# A minibinder on a phage tail tube protein

The binder, a helical miniprotein of 69 residues, covered a patch of strands and loops on a phage tail tube protein. That surface mixed exposed aspartates and backbone groups with aromatic and aliphatic side chains.

Target sequence: MKTITINGRDILRPNDFTPSREDVYAAEYTTCTGKLIADRIGWKYADMTLSWDTLPQAMLDVLTGMNGEATLAFEDNDGLHTERIIRGRFANIPTRFTGIDGNAAWQNISVEVRFIDVHY

Starting binder: MSESYKEIIKELKKKAEKLLKKLKKRGDREVFKVMKKQLKKIEDEADKMSPSEYISRLEQYVDTLEYFT

Predicted complex (target, then binder):
Amino acid sequence: MKTITINGRDILRPNDFTPSREDVYAAEYTTCTGKLIADRIGWKYADMTLSWDTLPQAMLDVLTGMNGEATLAFEDNDGLHTERIIRGRFANIPTRFTGIDGNAAWQNISVEVRFIDVHY
Amino acid sequence: MSESYKEIIKELKKKAEKLLKKLKKRGDREVFKVMKKQLKKIEDEADKMSPSEYISRLEQYVDTLEYFT
């Protein structure tokens, strides 16, 4: 069972958490003769949505408390990966409920994240 | 492949039911009601998901129950 961390804090695994890589191009432009030029310079993780059916308040606070960029760490078959991200919009309207020991928890959390770094 | 997915789903459902019973014994009534309804919703939506999506939903559900118990 794999977890993720954001700024070193353990967060429950999101639904369908499978970061994917995409090519990055320096530019796409058309020459004066109409030819399309696109130069691959590297790759980055594609922007994605992180979703949870249920999330404790303490973990939601990590997401809402992100200030500018944050560090996302996750592990796959290739090992541990650490990436800078920017939190985007919360995409759903969550529902609050009382969790264990009176602590809040939330249903239907969904947040957009954007991966910053290009790997050359 | 299909049989592998079915076995994984079976084991996750078994674990989810065991943890849900443990959560009921804790006495935190609202979290139990919410998590019971959530399991039913995941199961009702199973036909609308790929096997891998369904497994992921059940894995996240089990992880959440482990956090609450």

All structures and binding effects here were predicted by computation, and none is an experimental finding. Each step was compared with the template, the best design up to that point. Swapped residues always belong to the binder, and the partners they touch belong to the target.

## Helix 3 and the target's aspartates

The first step changed Arg57 to Leu. The arginine had lain against the target's Asp53 and formed a salt bridge with it. Predicted affinity decreased sharply, and the binder could not be placed reliably. Leucine cannot pair with a carboxylate, so the lost bridge was the likely cause.

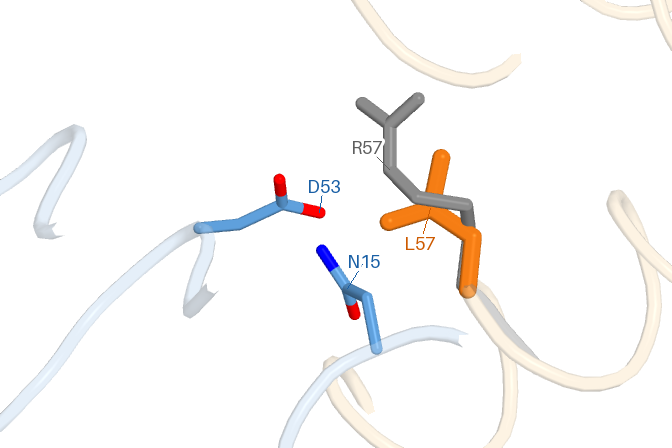
Arg57 to Leu, overlaid on the template's pose near Asn15 and Asp53, with the old side chain gray, the new one orange and target residues blue. These views use one predicted model apiece and draw its polar contacts as dashes; the discussion ignores those that don't recur across predictions.

Next came Ser56 to Thr, where the serine had hydrogen-bonded to the target's Asp16, including its backbone. Predicted binding improved, and this design became the template. Thr56 gave up those bonds and rested against Arg13, while the binder's Asp28 gained a bond to the Ile100 backbone and its Met35 met Phe97. The extra methyl group may have favored a slightly different seating of the whole binder.

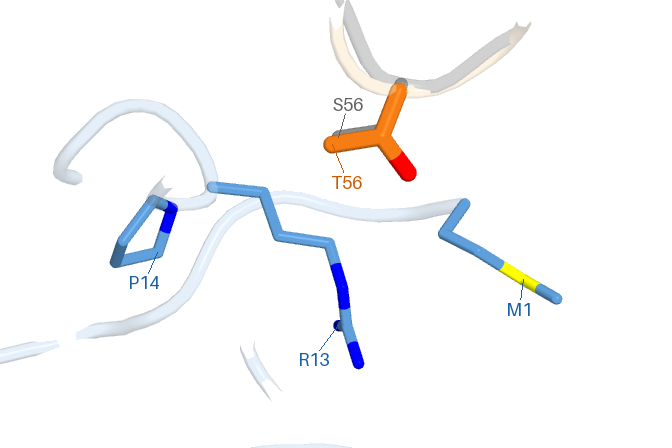
Ser56 to Thr near Met1, Arg13 and Pro14, with the old binder overlaid on the new pose.

Tyr54 to Val replaced a binder residue with no lasting target contact. The design ranked about the same, and the template stayed. Valine also made no contact, and the few interactions gained elsewhere brought no evident benefit.

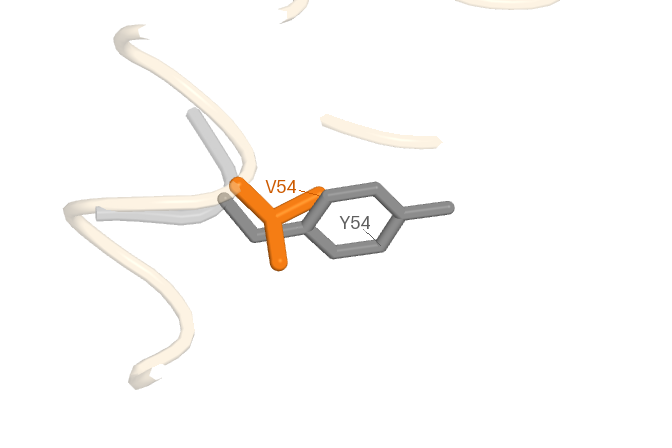
Tyr54 to Val, with no target residue close enough to draw.

## The Ile100 loop and the margins

One step combined Asp28 to Asn, Ile55 to Glu and Phe68 to Trp. Asp28 had touched Gly99 and Ile100, Ile55 had no steady partner, and Phe68 had nestled among Phe97, Gly99 and Asn103 through Ala105. The combination was predicted to bind much worse. The pose shifted: Trp68 left Phe97 and hydrogen-bonded to Thr54, Asn28 bonded to the Gly99 backbone, and the binder's Arg26 lost its salt bridge to Asp101. The indole may have been too large, although no single swap could be blamed.

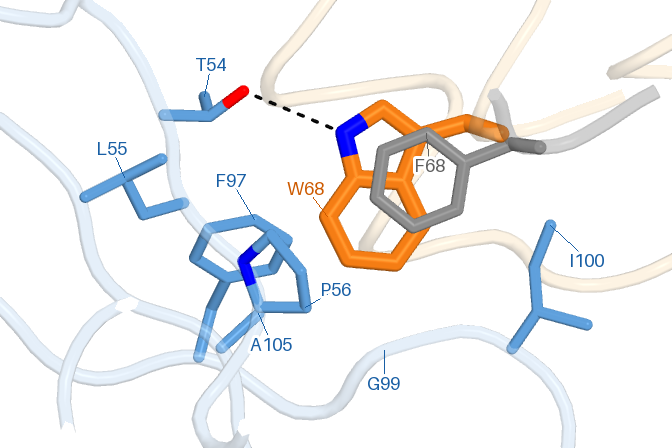
Phe68 to Trp near Thr54, Pro56, Phe97, Gly99, Ile100 and Ala105, with the old binder overlaid on the new pose.

Lys41 to Arg altered a helix 2 residue that had stayed clear of the target. Predicted binding was essentially unchanged. The arginine only grazed Gln107, apparently too lightly to matter.

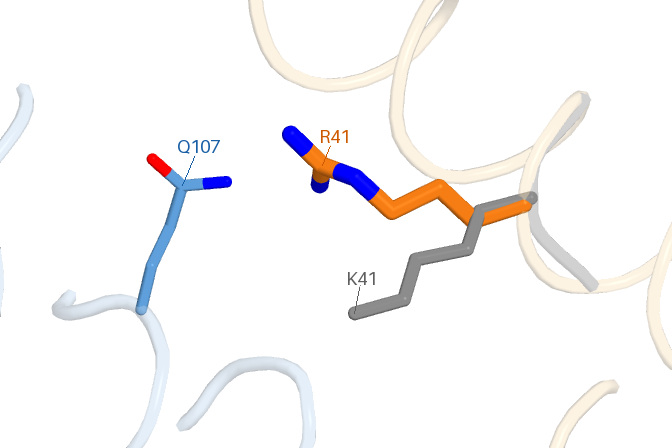
Lys41 to Arg beside the target's Gln107.

Lys21 to Arg, in helix 1, also began without a target partner. The ranking hardly moved, as suited a conservative swap that remained outside the interface. Neither arginine was kept.

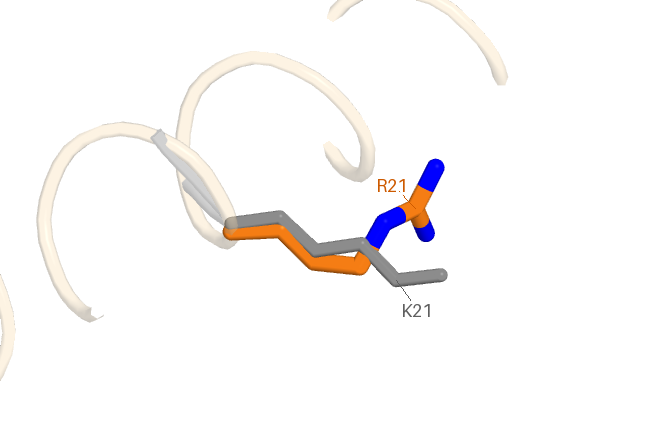
Lys21 to Arg, with no target residue within drawing range.

## Around the target's Asp53 and Thr54

Arg57 to Asp reversed the charge of a residue that now touched Asn15 as well as bridging to Asp53. The swap was computed to be strongly unfavorable, and no trustworthy pose emerged. Like leucine, aspartate removed the bridge, and it probably added repulsion.

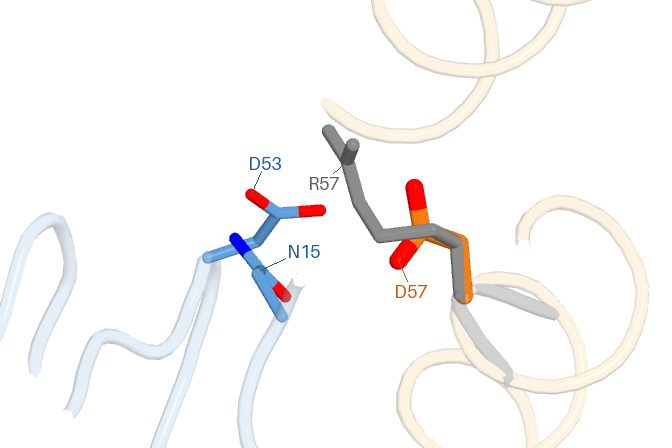
Arg57 to Asp, overlaid on the template's pose near Asn15 and Asp53.

Thr64 to Val removed the hydroxyl from a residue that had touched and hydrogen-bonded to the target's Thr54. Predicted affinity decreased. Valine kept the contact without the bond, and the binder's Gln60 also lost its bond to the Thr54 backbone. The hydroxyl seemed to support a small polar network in this template.

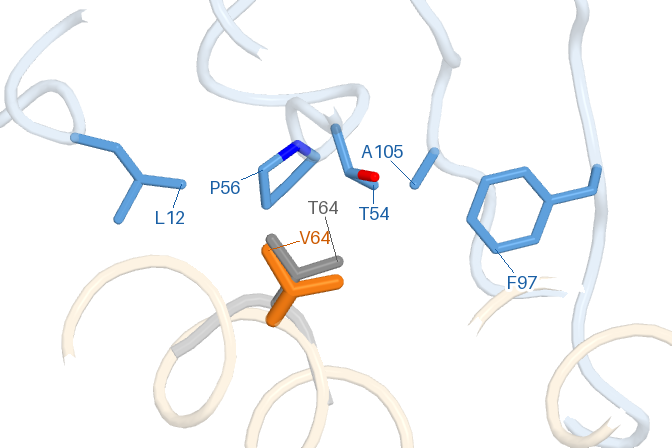
Thr64 to Val among Leu12, Thr54, Pro56, Phe97 and Ala105.

Glu30 to Ala, Arg57 to Pro and Thr64 to Ile then came together. Glu30 had lain along Phe97 and Thr98, bonding to the latter's backbone, while Arg57 and Thr64 had held Asp53 and Thr54. This design ranked far lower. Ile64 reached Leu12, Thr54 and Pro56, but Ala30 and Pro57 lost touch with the target. Proline removed the arginine's bridge and could distort the helix, making it a plausible but unproven culprit.

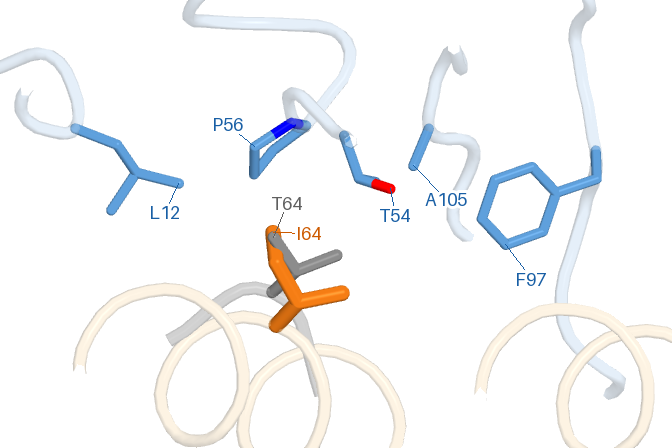
Thr64 to Ile, shown with Leu12, Thr54, Pro56, Phe97 and Ala105.

Gln38 to Glu put a charge on a side chain that had hydrogen-bonded to the target's Asp53. Predicted binding was reduced. Glu38 touched Thr54 and bonded to Gln107, but it sat near Asp53, where repulsion probably replaced the old bond.

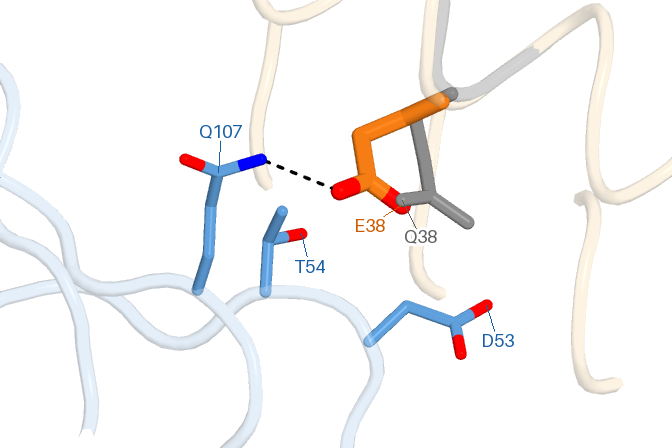
Gln38 to Glu near Asp53, Thr54 and Gln107.

## The Asp16 edge

Glu53 to Arg changed a binder residue that had bonded to the backbone of the target's Asp16 despite their like charges. The variant was predicted to bind worse. Arg53 formed a salt bridge with Asp16, but the backbone bond disappeared, as did the contact of the binder's Arg57 with Asn15.

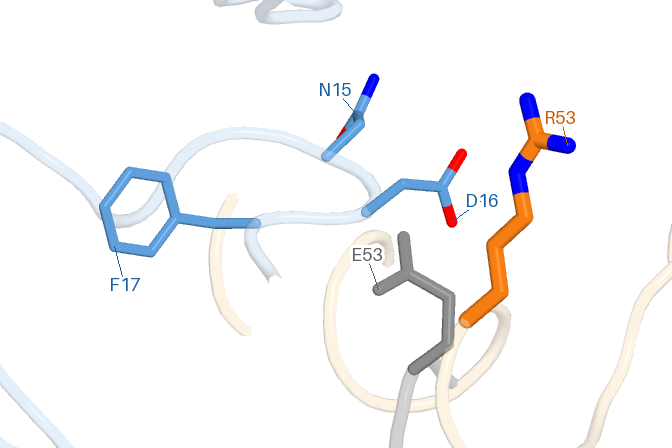
Glu53 to Arg beside Asn15, Asp16 and Phe17.

Glu53 to Lys replaced the same glutamate next to Asp16. Predicted affinity decreased steeply. Again a salt bridge formed and the backbone bond went, this time along with the contact between the binder's Thr56 and Arg13 and two distant hydrogen bonds. Both cations may have disturbed the binder's seating by more than the new bridge repaid.

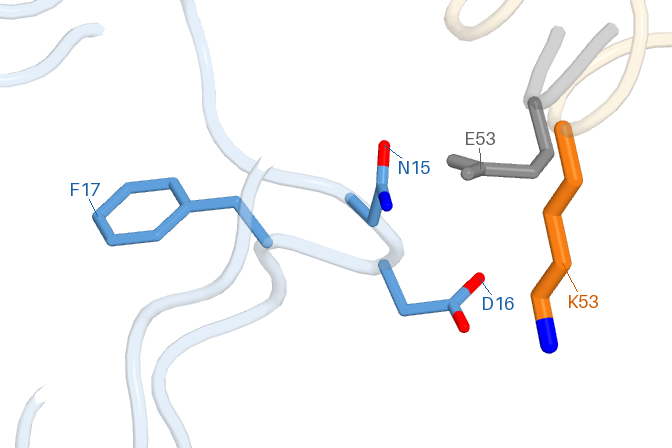
Glu53 to Lys beside Asn15, Asp16 and Phe17.

## Helix 2 against Phe97

Val34 to His replaced a small side chain fitted against the target's Phe97 and Gln107. The design ranked much lower, and its pose was uncertain. A larger, polar ring probably did not fit that space.

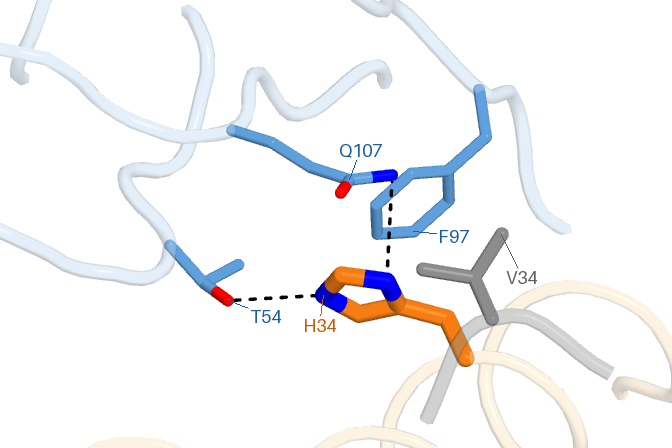
Val34 to His near Thr54, Phe97 and Gln107.

Glu30 to His changed the residue that had rested on Phe97 and bonded to the Thr98 backbone. Predicted binding stayed about level, and the swap was not kept. Histidine only brushed Phe97 and Thr98, suggesting that the glutamate's bond contributed little.

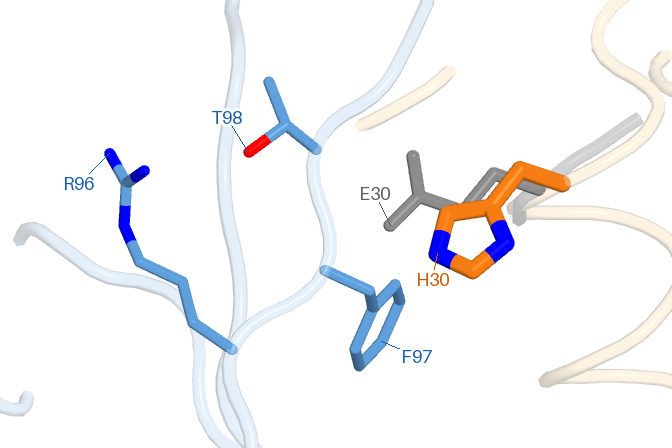
Glu30 to His alongside Arg96, Phe97 and Thr98.

## The surface from Leu12 to Pro56

Thr56 to Glu replaced the binder's threonine against Arg13. Predicted binding was greatly reduced. The glutamate sat near Asp16 instead, and the contacts that the binder's Asp28 and Met35 had gained with Thr56 disappeared. Repulsion may have undone that seating.

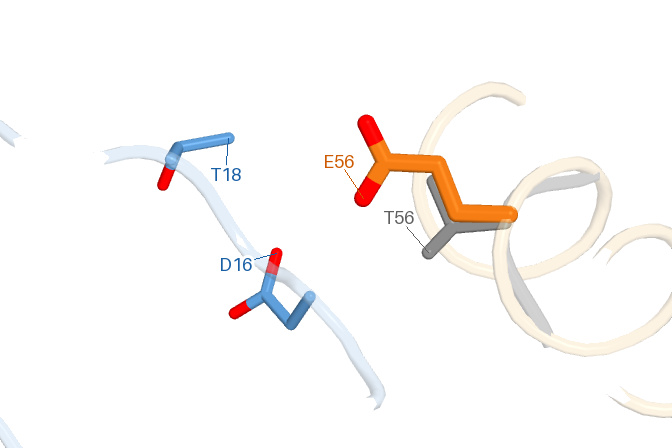
Thr56 to Glu near Asp16 and Thr18, with the old binder overlaid on the new pose.

Gln60 to Leu changed a well-connected residue. The glutamine had touched Leu12 and Trp52 and hydrogen-bonded to Asn15 and the backbones of Arg13, Asp53 and Thr54. Predicted affinity decreased drastically, with no dependable pose. Leucine presumably left those polar groups without a partner.

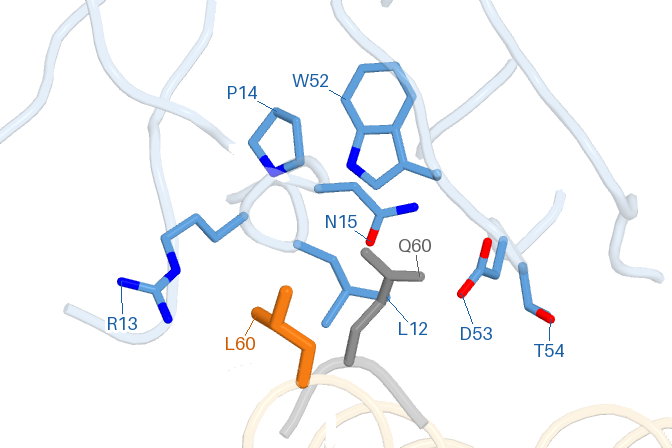
Gln60 to Leu among Leu12, Arg13, Asn15, Trp52, Asp53 and Thr54.

Another step joined Asp28 to Glu, Glu59 to Arg and Gln60 to Glu. Asp28 had held the Ile100 loop, Glu59 had no steady contact, and Gln60 had made the bonds just described. The set was computed to be highly unfavorable and could not be positioned with confidence. Glutamate lacks the amide's hydrogen-bond donors, which may have mattered at position 60, but the swaps were not separated.

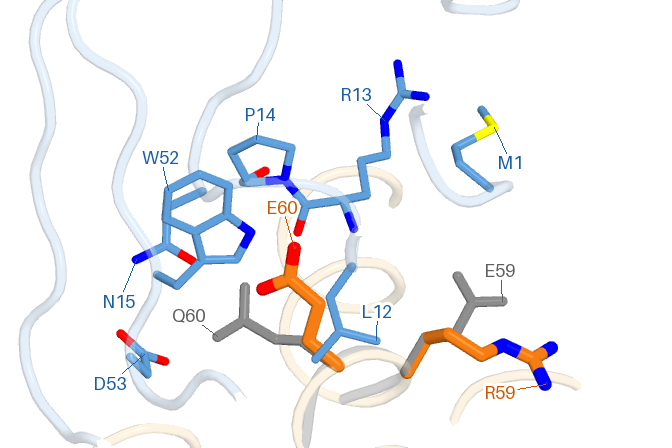
Gln60 to Glu and Glu59 to Arg, overlaid on the template's pose near Leu12, Arg13, Asn15, Trp52 and Asp53.

Gln38 to Val, Gln60 to Asn and Thr64 to Val were made together. Gln38 had bonded to Asp53, Gln60 to the surrounding backbone and Asn15, and Thr64 to Thr54. Predicted affinity increased, and all three swaps were carried forward. Both valines met Thr54, Val64 also reached Pro56, and Asn60 retained Leu12 and the Arg13 backbone bond. The binder's Lys41 gained a salt bridge to Asp53, which its Ile42 now touched too. Since Val64 alone had ranked lower, the gain apparently depended on its companions, perhaps through nonpolar packing replacing part of the polar network.

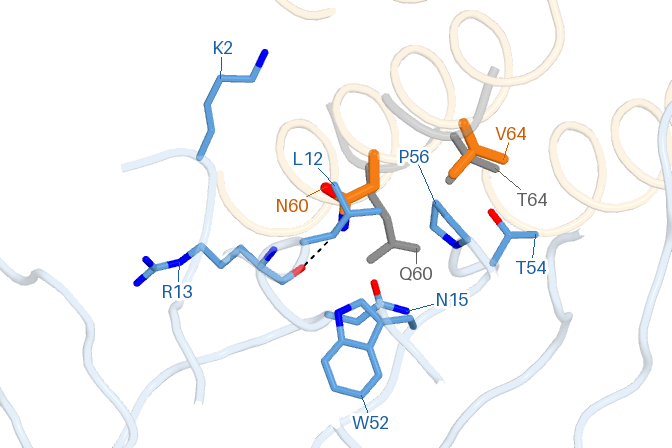
Gln60 to Asn and Thr64 to Val near Leu12, Arg13, Asn15, Trp52, Thr54 and Pro56.

## What this surface wants

That last design was the best overall. It carried Val38, Thr56, Asn60 and Val64, ranked higher than the start, and had a confidently predicted interface.

Final binder: MSESYKEIIKELKKKAEKLLKKLKKRGDREVFKVMKKVLKKIEDEADKMSPSEYITRLENYVDVLEYFT

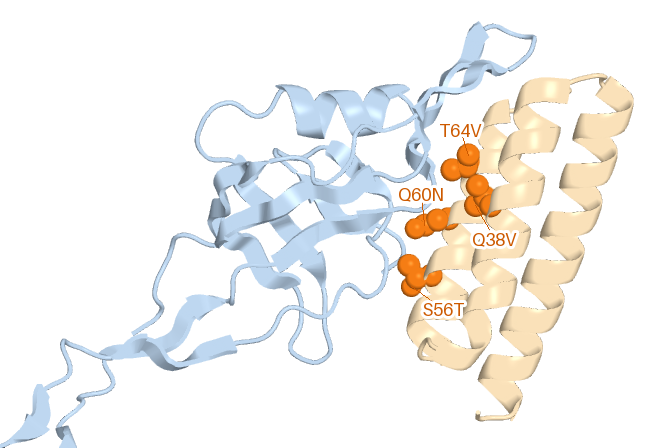
The final complex, with the target pale blue, the binder pale orange and side chains that differ from the start as orange spheres.

The predictions favored Arg57 paired with the target's Asp53, an amide at binder position 60 to bond with target backbone, and threonine at 56 against Arg13. They favored compact Val34 on the target's Phe97, which the binder's Val31, Met35 and Phe68 also covered. Valines at 38 and 64 suited the target's Thr54 when introduced together with Asn60. The binder's Arg26 and Asp28 held the Ile100 loop, although neither was varied alone.

The predictions disfavored acids at binder positions 38, 56 and 57, all near target aspartates, as well as histidine at 34 and leucine at 57 or 60. Opposite charge was not sufficient, since Glu53 ranked above both cations beside the target's Asp16. The swaps made singly at binder positions 21, 30, 41 and 54 made little predicted difference.